A protein surface that mixes nonpolar side chains with polar and charged groups poses a double problem. A binder must shield the greasy parts from water, yet leave every polar group with a partner or with access to solvent. Here the surface belongs to an archaeal PUA domain-containing protein, and the candidate is a helical minibinder of 75 residues. All structures and effects on binding are computed rather than measured, and each verdict reflects how a predictive model rates the interface.

Target sequence: MSKDWSIRKRRPVRRKNIAPLLKELEESLQIDLSVDGAFLEMAEYGPWKMVFVDKIAKTVELKNEDDERFVFLTLRGLLDYPGSAKWIEVDHGAIPFLMNGADCMVAGVQAADENIEKGELVWIRDVTHKKPLAIGWSLLDGKEMASSTKGKGIKTLHWIGDELWEMEV

Starting binder sequence: MTLEEKVRAFAQTEAGKAYYEIVKEIAEEKGIERAANNMFWVMLLVFGSSEAEELTDEEREKLVRAFLSGKFIYN

Predicted structure:
């Protein structure tokens, strides 16, 4: 039951202290991640190690089952910094299922960033407005994702309406 | 189209019928406010409907209750 999580170790940080993280995110997601003039904090929430920008959780750091470190944006971060990398597009038929935490089946995938590698974090967006809907672990390479017709494509980790989305800061 | 007309049109699609079952499950397990919030984000992000932002919490609950009644889908 993940609903017992609380925000822990919350403290202000200086931009210099998180500059390597910001650069890593900019390179990985191909974004311009400006936080100029923002109030920056770090905190933990369950498995999520996060940076807050003006009291909104924008970044996450976590480890996979093999203890490998990954950094990404939250969905609220992706609303501000959508970028051009690591995306998966789905049509409207998939959206209600994703917003209830279902894994994303390849049948719902309309397009994918072909540079995605299996095991990476990716974000799922709607094909029409390109809005972020969910984040998850890619189970296929990006080219396989776009061309496959059956099976699970993404193991969903974070979605609009989940505990992290609803977290009170 | 009005927000209610958009919701009614969506309800007639296969995706909307699937969503009815999902939002019903959310309402039963997590409560009507959670279901209304889920539906609000669907309307805002998927439909691009700024009218959803103008709804009060009471109006959002009324809309999700109307949707859950099945009248948009089955009538």
């Amino acid at each position: 039951m993940s609903k017992d999580w609380s925000i822990r170790k919350r403290r202000p940080v200086r931009r210099k202290n998180i500059a390597p993280l910001l650069k890593e995110l900019e390179e990985s997601l191909q974004i311009d991640l400006s936080v100029d003039g923002a109030f920056l904090e770090m905190a933990e929430y369950g498995p999520w190690k996060m940076v807050f920008v003006d009291k909104i959780a924008k970044t996450v750091e976590l480890k996979n089952e093999d203890d490998e470190r990954f950094v990404f944006l939250t969905l609220r971060g992706l609303l501000d910094y959508p970028g051009s990398a690591k995306w998966i597009e789905v049509d409207h038929g998939a959206i209600p299922f994703l917003m209830n935490g279902a894994d994303c089946m390849v049948a719902g995938v309309q397009a994918a960033d072909e540079n995605i590698e299996k095991g990476e974090l990716v974000w799922i967006r709607d094909v029409t407005h390109k809005k972020p809907l969910a984040i998850g672990w890619s189970l296929l390479d990006g080219k396989e994702m776009a061309s496959s017709t059956k099976g699970k494509g993404i193991k969903t980790l974070h979605w609009i309406g989940d505990e992290l989305w609803e977290m009170e800061v | 189209m009005t927000l209610e007309e958009k919701v009614r049109a969506f309800a007639q699609t296969e995706a909307g019928k699937a969503y009815y079952e999902i939002v019903k499950e959310i309402a039963e397990e997590k409560g009507i406010e959670r279901a209304a919030n889920n539906m609000f984000w669907v309307m805002l992000l998927v439909f691009g409907s700024s009218e959803a932002e103008e709804l009060t919490d009471e109006e959002r609950e009324k809309l999700v209750r109307a949707f859950l009644s099945g009248k948009f889908i089955y009538n």

Each mutant is made from the best binder so far, called the template, and the target is never altered.

The first mutant carries Trp41→Tyr/Leu45→Ile, both in helix 3. The starting binder cannot be placed reliably on the target, so the old residues have no assignable contacts. After these replacements, the predicted affinity is higher, and the mutant becomes the template. Tyr41 hydrogen-bonds to the target's Arg76 and rests against its Trp165. Ile45 lies against target Ile95, Asp126 and Leu133, while its backbone hydrogen-bonds to His129. Tyrosine offers a ring with a polar tip, and isoleucine a compact nonpolar shape; either or both may account for the gain.

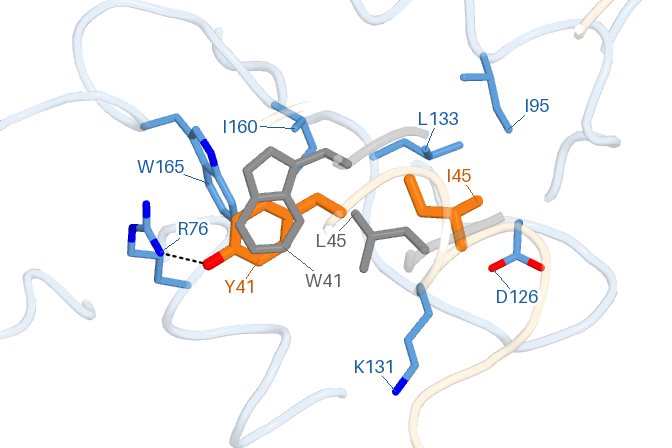
Trp41→Tyr/Leu45→Ile near target Arg76, Ile95, Leu133 and Trp165, with old side chains gray, new ones orange and target residues blue. These views use one predicted model apiece and draw its polar contacts as dashes; a bond that most other predictions lack is treated as absent in the text.

Ala18→Gln/Phe47→Met changes a helix 2 alanine that sits against target Pro96 and a helix 3 phenylalanine that grazes target His129. If this pair is introduced, the computed verdict is impairment. No dependable binding arrangement emerges, so the contacts cannot show which replacement is responsible.

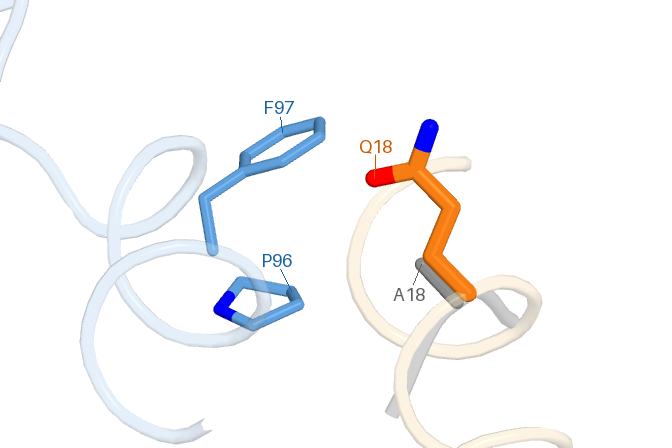
Ala18→Gln beside target Pro96 and Phe97.

Ala18→Ile/Tyr41→His alters the same alanine at target Pro96, together with the tyrosine that meets target Arg76 and Trp165. The binder's predicted grip is thereby greatly loosened, and its placement becomes uncertain. Histidine may be too short and polar to stand in for tyrosine, and the branched isoleucine may fit poorly beside the proline.

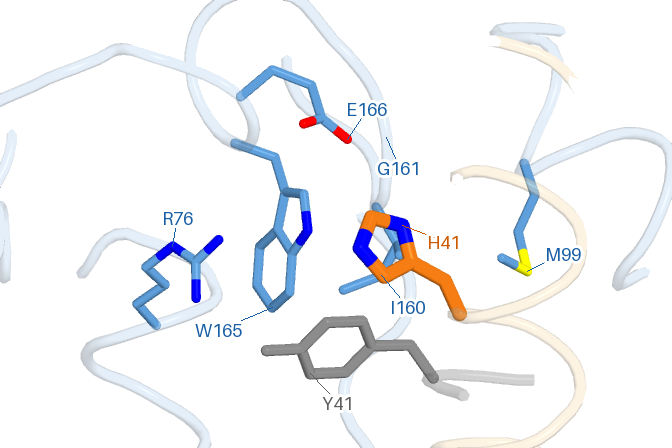
Tyr41→His with target Arg76, Ile160 and Trp165.

Ala18→Gln is next made alone, exchanging the methyl group at target Pro96 for a longer chain ending in an amide. After this replacement, the modelled affinity is lower. Gln18 lies against target Phe97 instead of the proline; the binder's Tyr41 gains contact with target Ile160, but its Ile45 loses target Ile95. In this template, the longer side chain seems to shift the binder at the expense of existing packing.

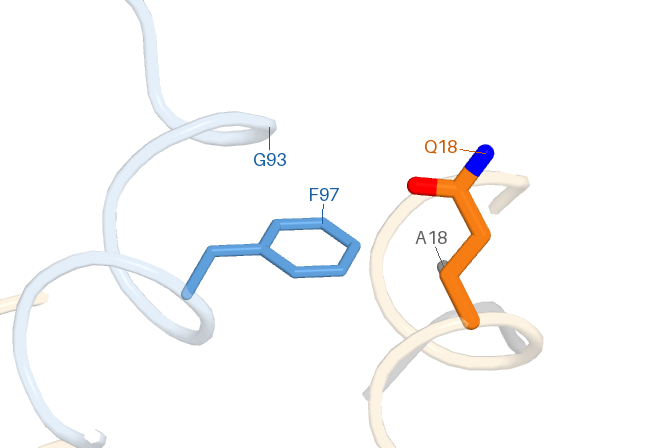
Ala18→Gln near target Gly93 and Phe97, with the old binder superimposed on the new pose.

Asn38→Ser/Val42→Ile involves two marginal contacts of helix 3: Asn38 brushes target Met99 and Gly161, and Val42 brushes target Ile95 and Met99. If both replacements are introduced, severe impairment is predicted, and the binder has no reliable position. Perhaps there is no room for isoleucine's extra carbon, or the shorter serine fails to support the local structure.

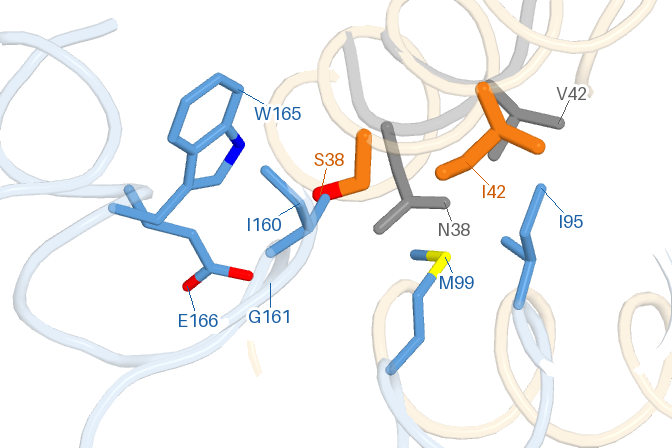
Asn38→Ser/Val42→Ile with target Ile95, Met99 and Gly161.

The binder is next altered by Ala18→Arg/Ile45→Leu, affecting the alanine at target Pro96 and the isoleucine lodged among target Ile95, Asp126 and Leu133. Its modelled grip is loosened, and no trustworthy complex results. Leucine has the same volume as isoleucine but branches farther from the backbone, so shape may matter at position 45. The long, charged arginine could equally be the cause.

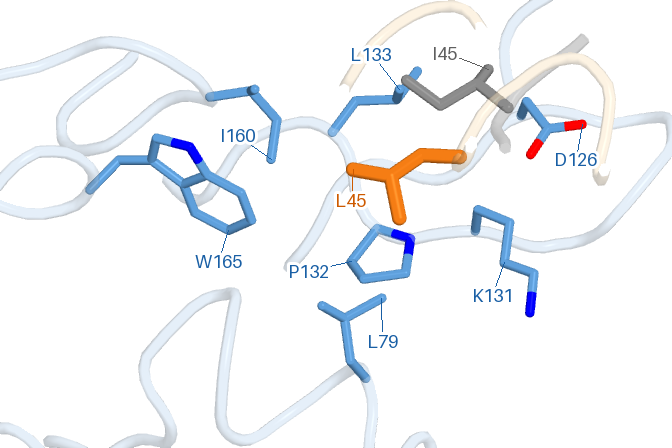
Ile45→Leu near target Asp126, Pro132 and Leu133.

Ser49→Tyr enlarges a binder loop residue that only skims target Lys131. After this replacement, the expected affinity is lower. The tyrosine finds no lasting partner. Elsewhere, binder Tyr19, Val46 and Phe47 meet target Pro96, Leu133 and His92, respectively, but Ile45 loses its packing with target Ile95 and Asp126 and its backbone hydrogen bond to His129. The scattered gains apparently fail to repay the disturbance at position 45.

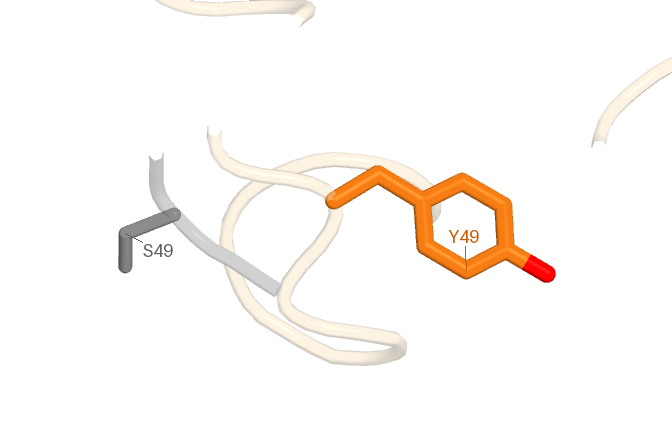
Ser49→Tyr, with the old binder superimposed on the new pose and no target residue near enough to draw.

Ala18→Gln/Ile22→Gln puts amides at two helix 2 positions, one turn apart, that both touch target Pro96. If the pair is introduced, the predicted verdict is improvement, and this mutant becomes the template. Gln18 spans target Pro96 and Phe97, while Gln22 lies against Pro96 and Asn100 and hydrogen-bonds to the proline's backbone. The binder's Tyr41 adds packing with target Leu79 and Ile160 and a hydrogen bond to the backbone of Pro132.

Because Ala18→Gln alone is unfavorable in the same background, the replacement at position 22 makes the difference, whether by itself or in cooperation with Gln18. Glutamine probably suits this spot because its methylene groups can cover the proline ring while its amide reaches a backbone carbonyl, to which isoleucine cannot bond.

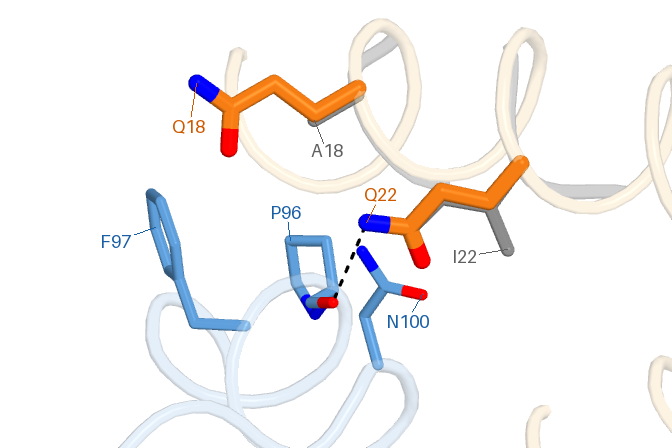
Ala18→Gln/Ile22→Gln beside target Pro96, Phe97 and Asn100.

Ile45→Phe alters the residue that fits against target Ile95, Asp126 and Leu133, and whose backbone now hydrogen-bonds to target His92. The binder's computed grip is thereby much weakened, leaving no credible docking arrangement. Both side chains are hydrophobic, so the likely difficulty is a rigid ring too large for the space.

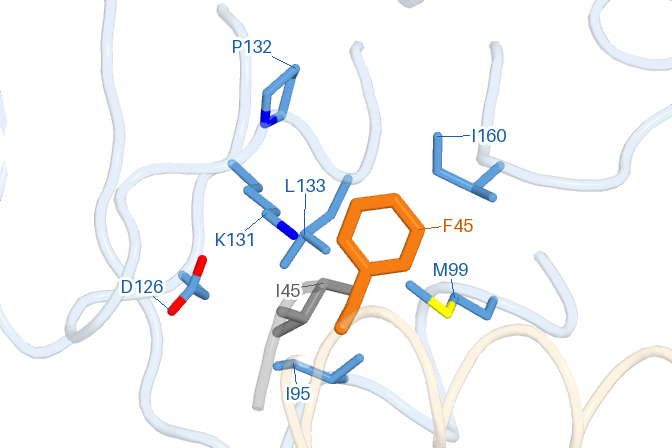
Ile45→Phe among target Ile95, Asp126 and Leu133.

Phe47→Met, now made singly, removes a ring that has only a glancing contact with target His129. After this replacement, the predicted affinity is far lower. Methionine touches the histidine just as lightly; binder Val46 gains target Ile95, and binder Ile45 loses target Asp126. These small shifts do not explain so large an effect.

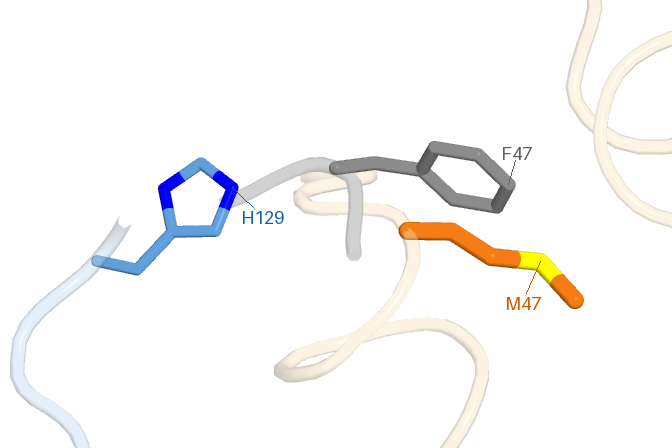
Phe47→Met beside target His129.

Gln18→Ala/Phe47→Gln shortens the residue covering target Pro96 and Phe97 and again replaces the ring near target His129. If these changes are introduced, the modelled verdict is severe impairment. Ala18 reaches only the proline, Gln47 still grazes the histidine, and binder Val46 parts from target His92. Uncovering Phe97 may contribute, although the preceding mutant suggests that losing the binder's Phe47 could suffice.

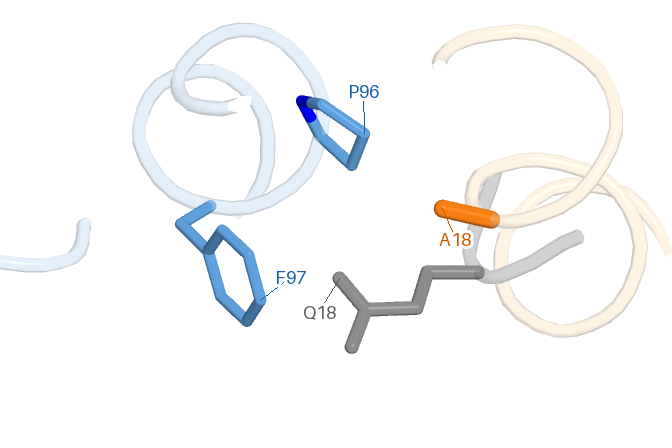
Gln18→Ala with target Pro96 and Phe97.

The binder is altered by Ala15→Gln/Asn38→Leu, at a helix 2 alanine resting on target Gly93 and Pro96 and at the asparagine that skirts target Met99 and Gly161. Its predicted grip is greatly loosened. Gln15 meets target His92 and Gly93, Leu38 meets target Met99, Ile160 and Gly161, and binder Tyr19 also gains contacts. However, Gln18 loses target Phe97, Gln22 its hydrogen bond to target Pro96, and Ile45 its contact with target Leu133. The new side chains appear to make their contacts by displacing more useful ones.

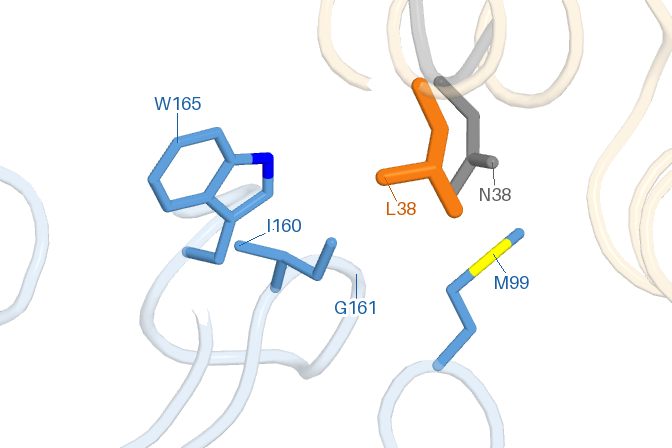
Asn38→Leu near target Met99, Ile160, Gly161 and Trp165.

Leu44→Phe/Ile45→Trp places two rings in helix 3, where Leu44 lightly touches target His129 and Lys131 and Ile45 sits against target Ile95, Asp126 and Leu133. After these replacements, the computed affinity is far lower, and the binder cannot be positioned with confidence. Crowding by tryptophan would agree with the result for phenylalanine at position 45, though Phe44 may share the blame.

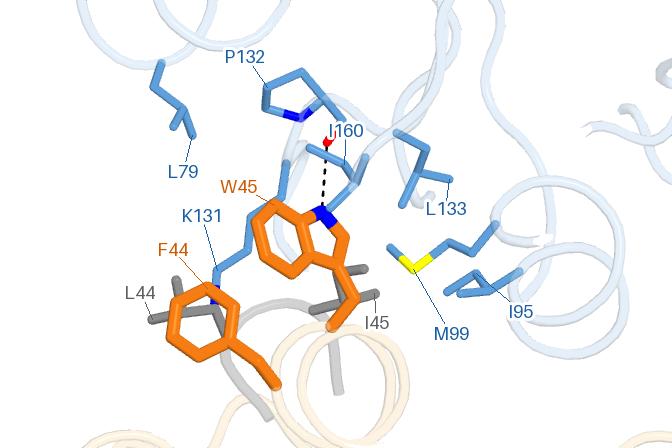
Leu44→Phe/Ile45→Trp with target Ile95, Lys131, Pro132 and Leu133.

Met39→Leu changes a helix 3 residue that has no persistent contact with the target. If it is introduced, the expected verdict is improvement, and the mutant becomes the template. Leu39 likewise has no steady target partner. Binder Leu44 now settles against target Lys131, Gln22 moves its hydrogen bond from the backbone of target Pro96 to that of Met99, and binder Ala15 loses contact with Pro96. The effect is presumably indirect, perhaps through the packing of the binder's own helices, but the contacts do not establish a cause.

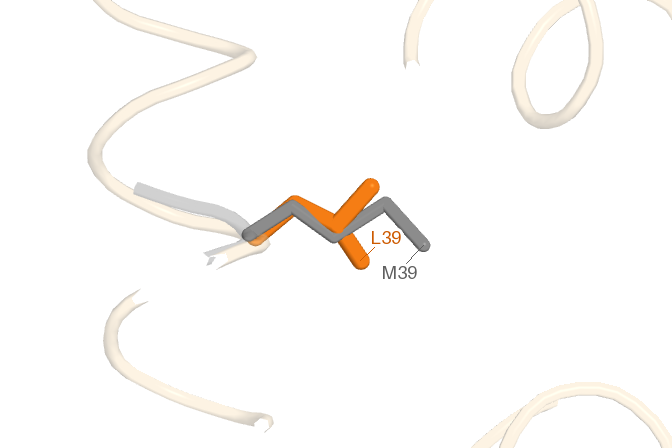
Met39→Leu, with no target residue close enough to be shown.

Tyr41→Arg/Ile45→Tyr alters the tyrosine that lies against target Leu79, Ile160 and Trp165 and bonds to the Pro132 backbone, along with the isoleucine at target Ile95, Asp126 and Leu133. The binder's predicted grip is thereby greatly loosened, and no reliable complex remains. Arginine brings a charge to largely nonpolar surroundings, and tyrosine again puts a ring at position 45; either could be responsible.

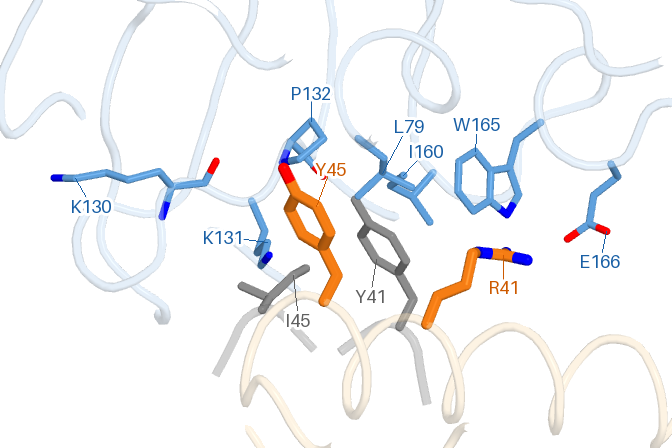
Tyr41→Arg/Ile45→Tyr near target Leu79, Pro132, Ile160 and Trp165, with the mutant superimposed on the template's pose.

The best design overall thus carries Ala18→Gln/Ile22→Gln/Met39→Leu/Trp41→Tyr/Leu45→Ile. It is predicted to bind far better than the starting binder, and its interface is modelled with confidence.

Final binder sequence: MTLEEKVRAFAQTEAGKQYYEQVKEIAEEKGIERAANNLFYVMLIVFGSSEAEELTDEEREKLVRAFLSGKFIYN

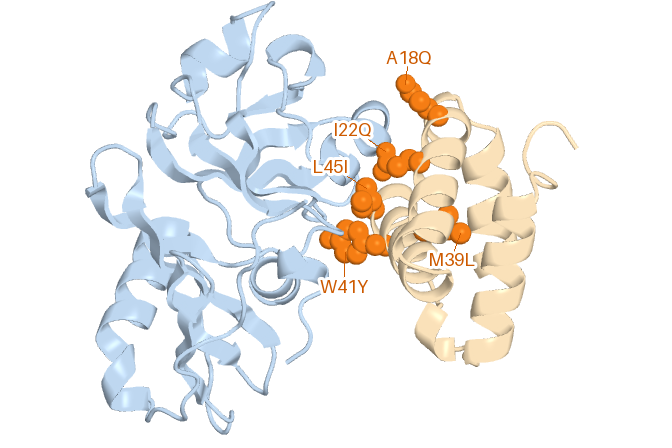
The final complex, with the target pale blue, the binder pale orange and the side chains that differ from the start as orange spheres.

For this target, the predictions favor an interface carried by two binder helices. On helix 3, position 41 is best served by an aromatic ring with a polar tip, covering target Leu79, Ile160 and Trp165 while bonding to the Pro132 backbone. Position 45 calls for a compact, branched aliphatic side chain against target Ile95, Asp126 and Leu133, with nonpolar support from binder Val42, Leu44 and Val46. On helix 2, glutamines at positions 18 and 22 are favored together, covering target Pro96, Phe97 and Asn100 and supplying a hydrogen bond to the target backbone. The final model also has hydrogen bonds from the binder backbone to target His129, and salt bridges from binder Lys30 and Arg34 to target Glu163 and Glu166, respectively, although no mutant tests these charged pairs.

The predictions also favor leucine at position 39 and phenylalanine at 47, despite their having little or no direct contact with the target. They argue against rings at position 45, tyrosine at 49 and glutamine at 18 without its partner at 22. Less certainly, since only double mutants bear on them, they discourage histidine or arginine at 41 and the replacements tried at 15, 38 and 42. Above all, they warn against adding new contacts at the cost of the packing around the binder's Ile45.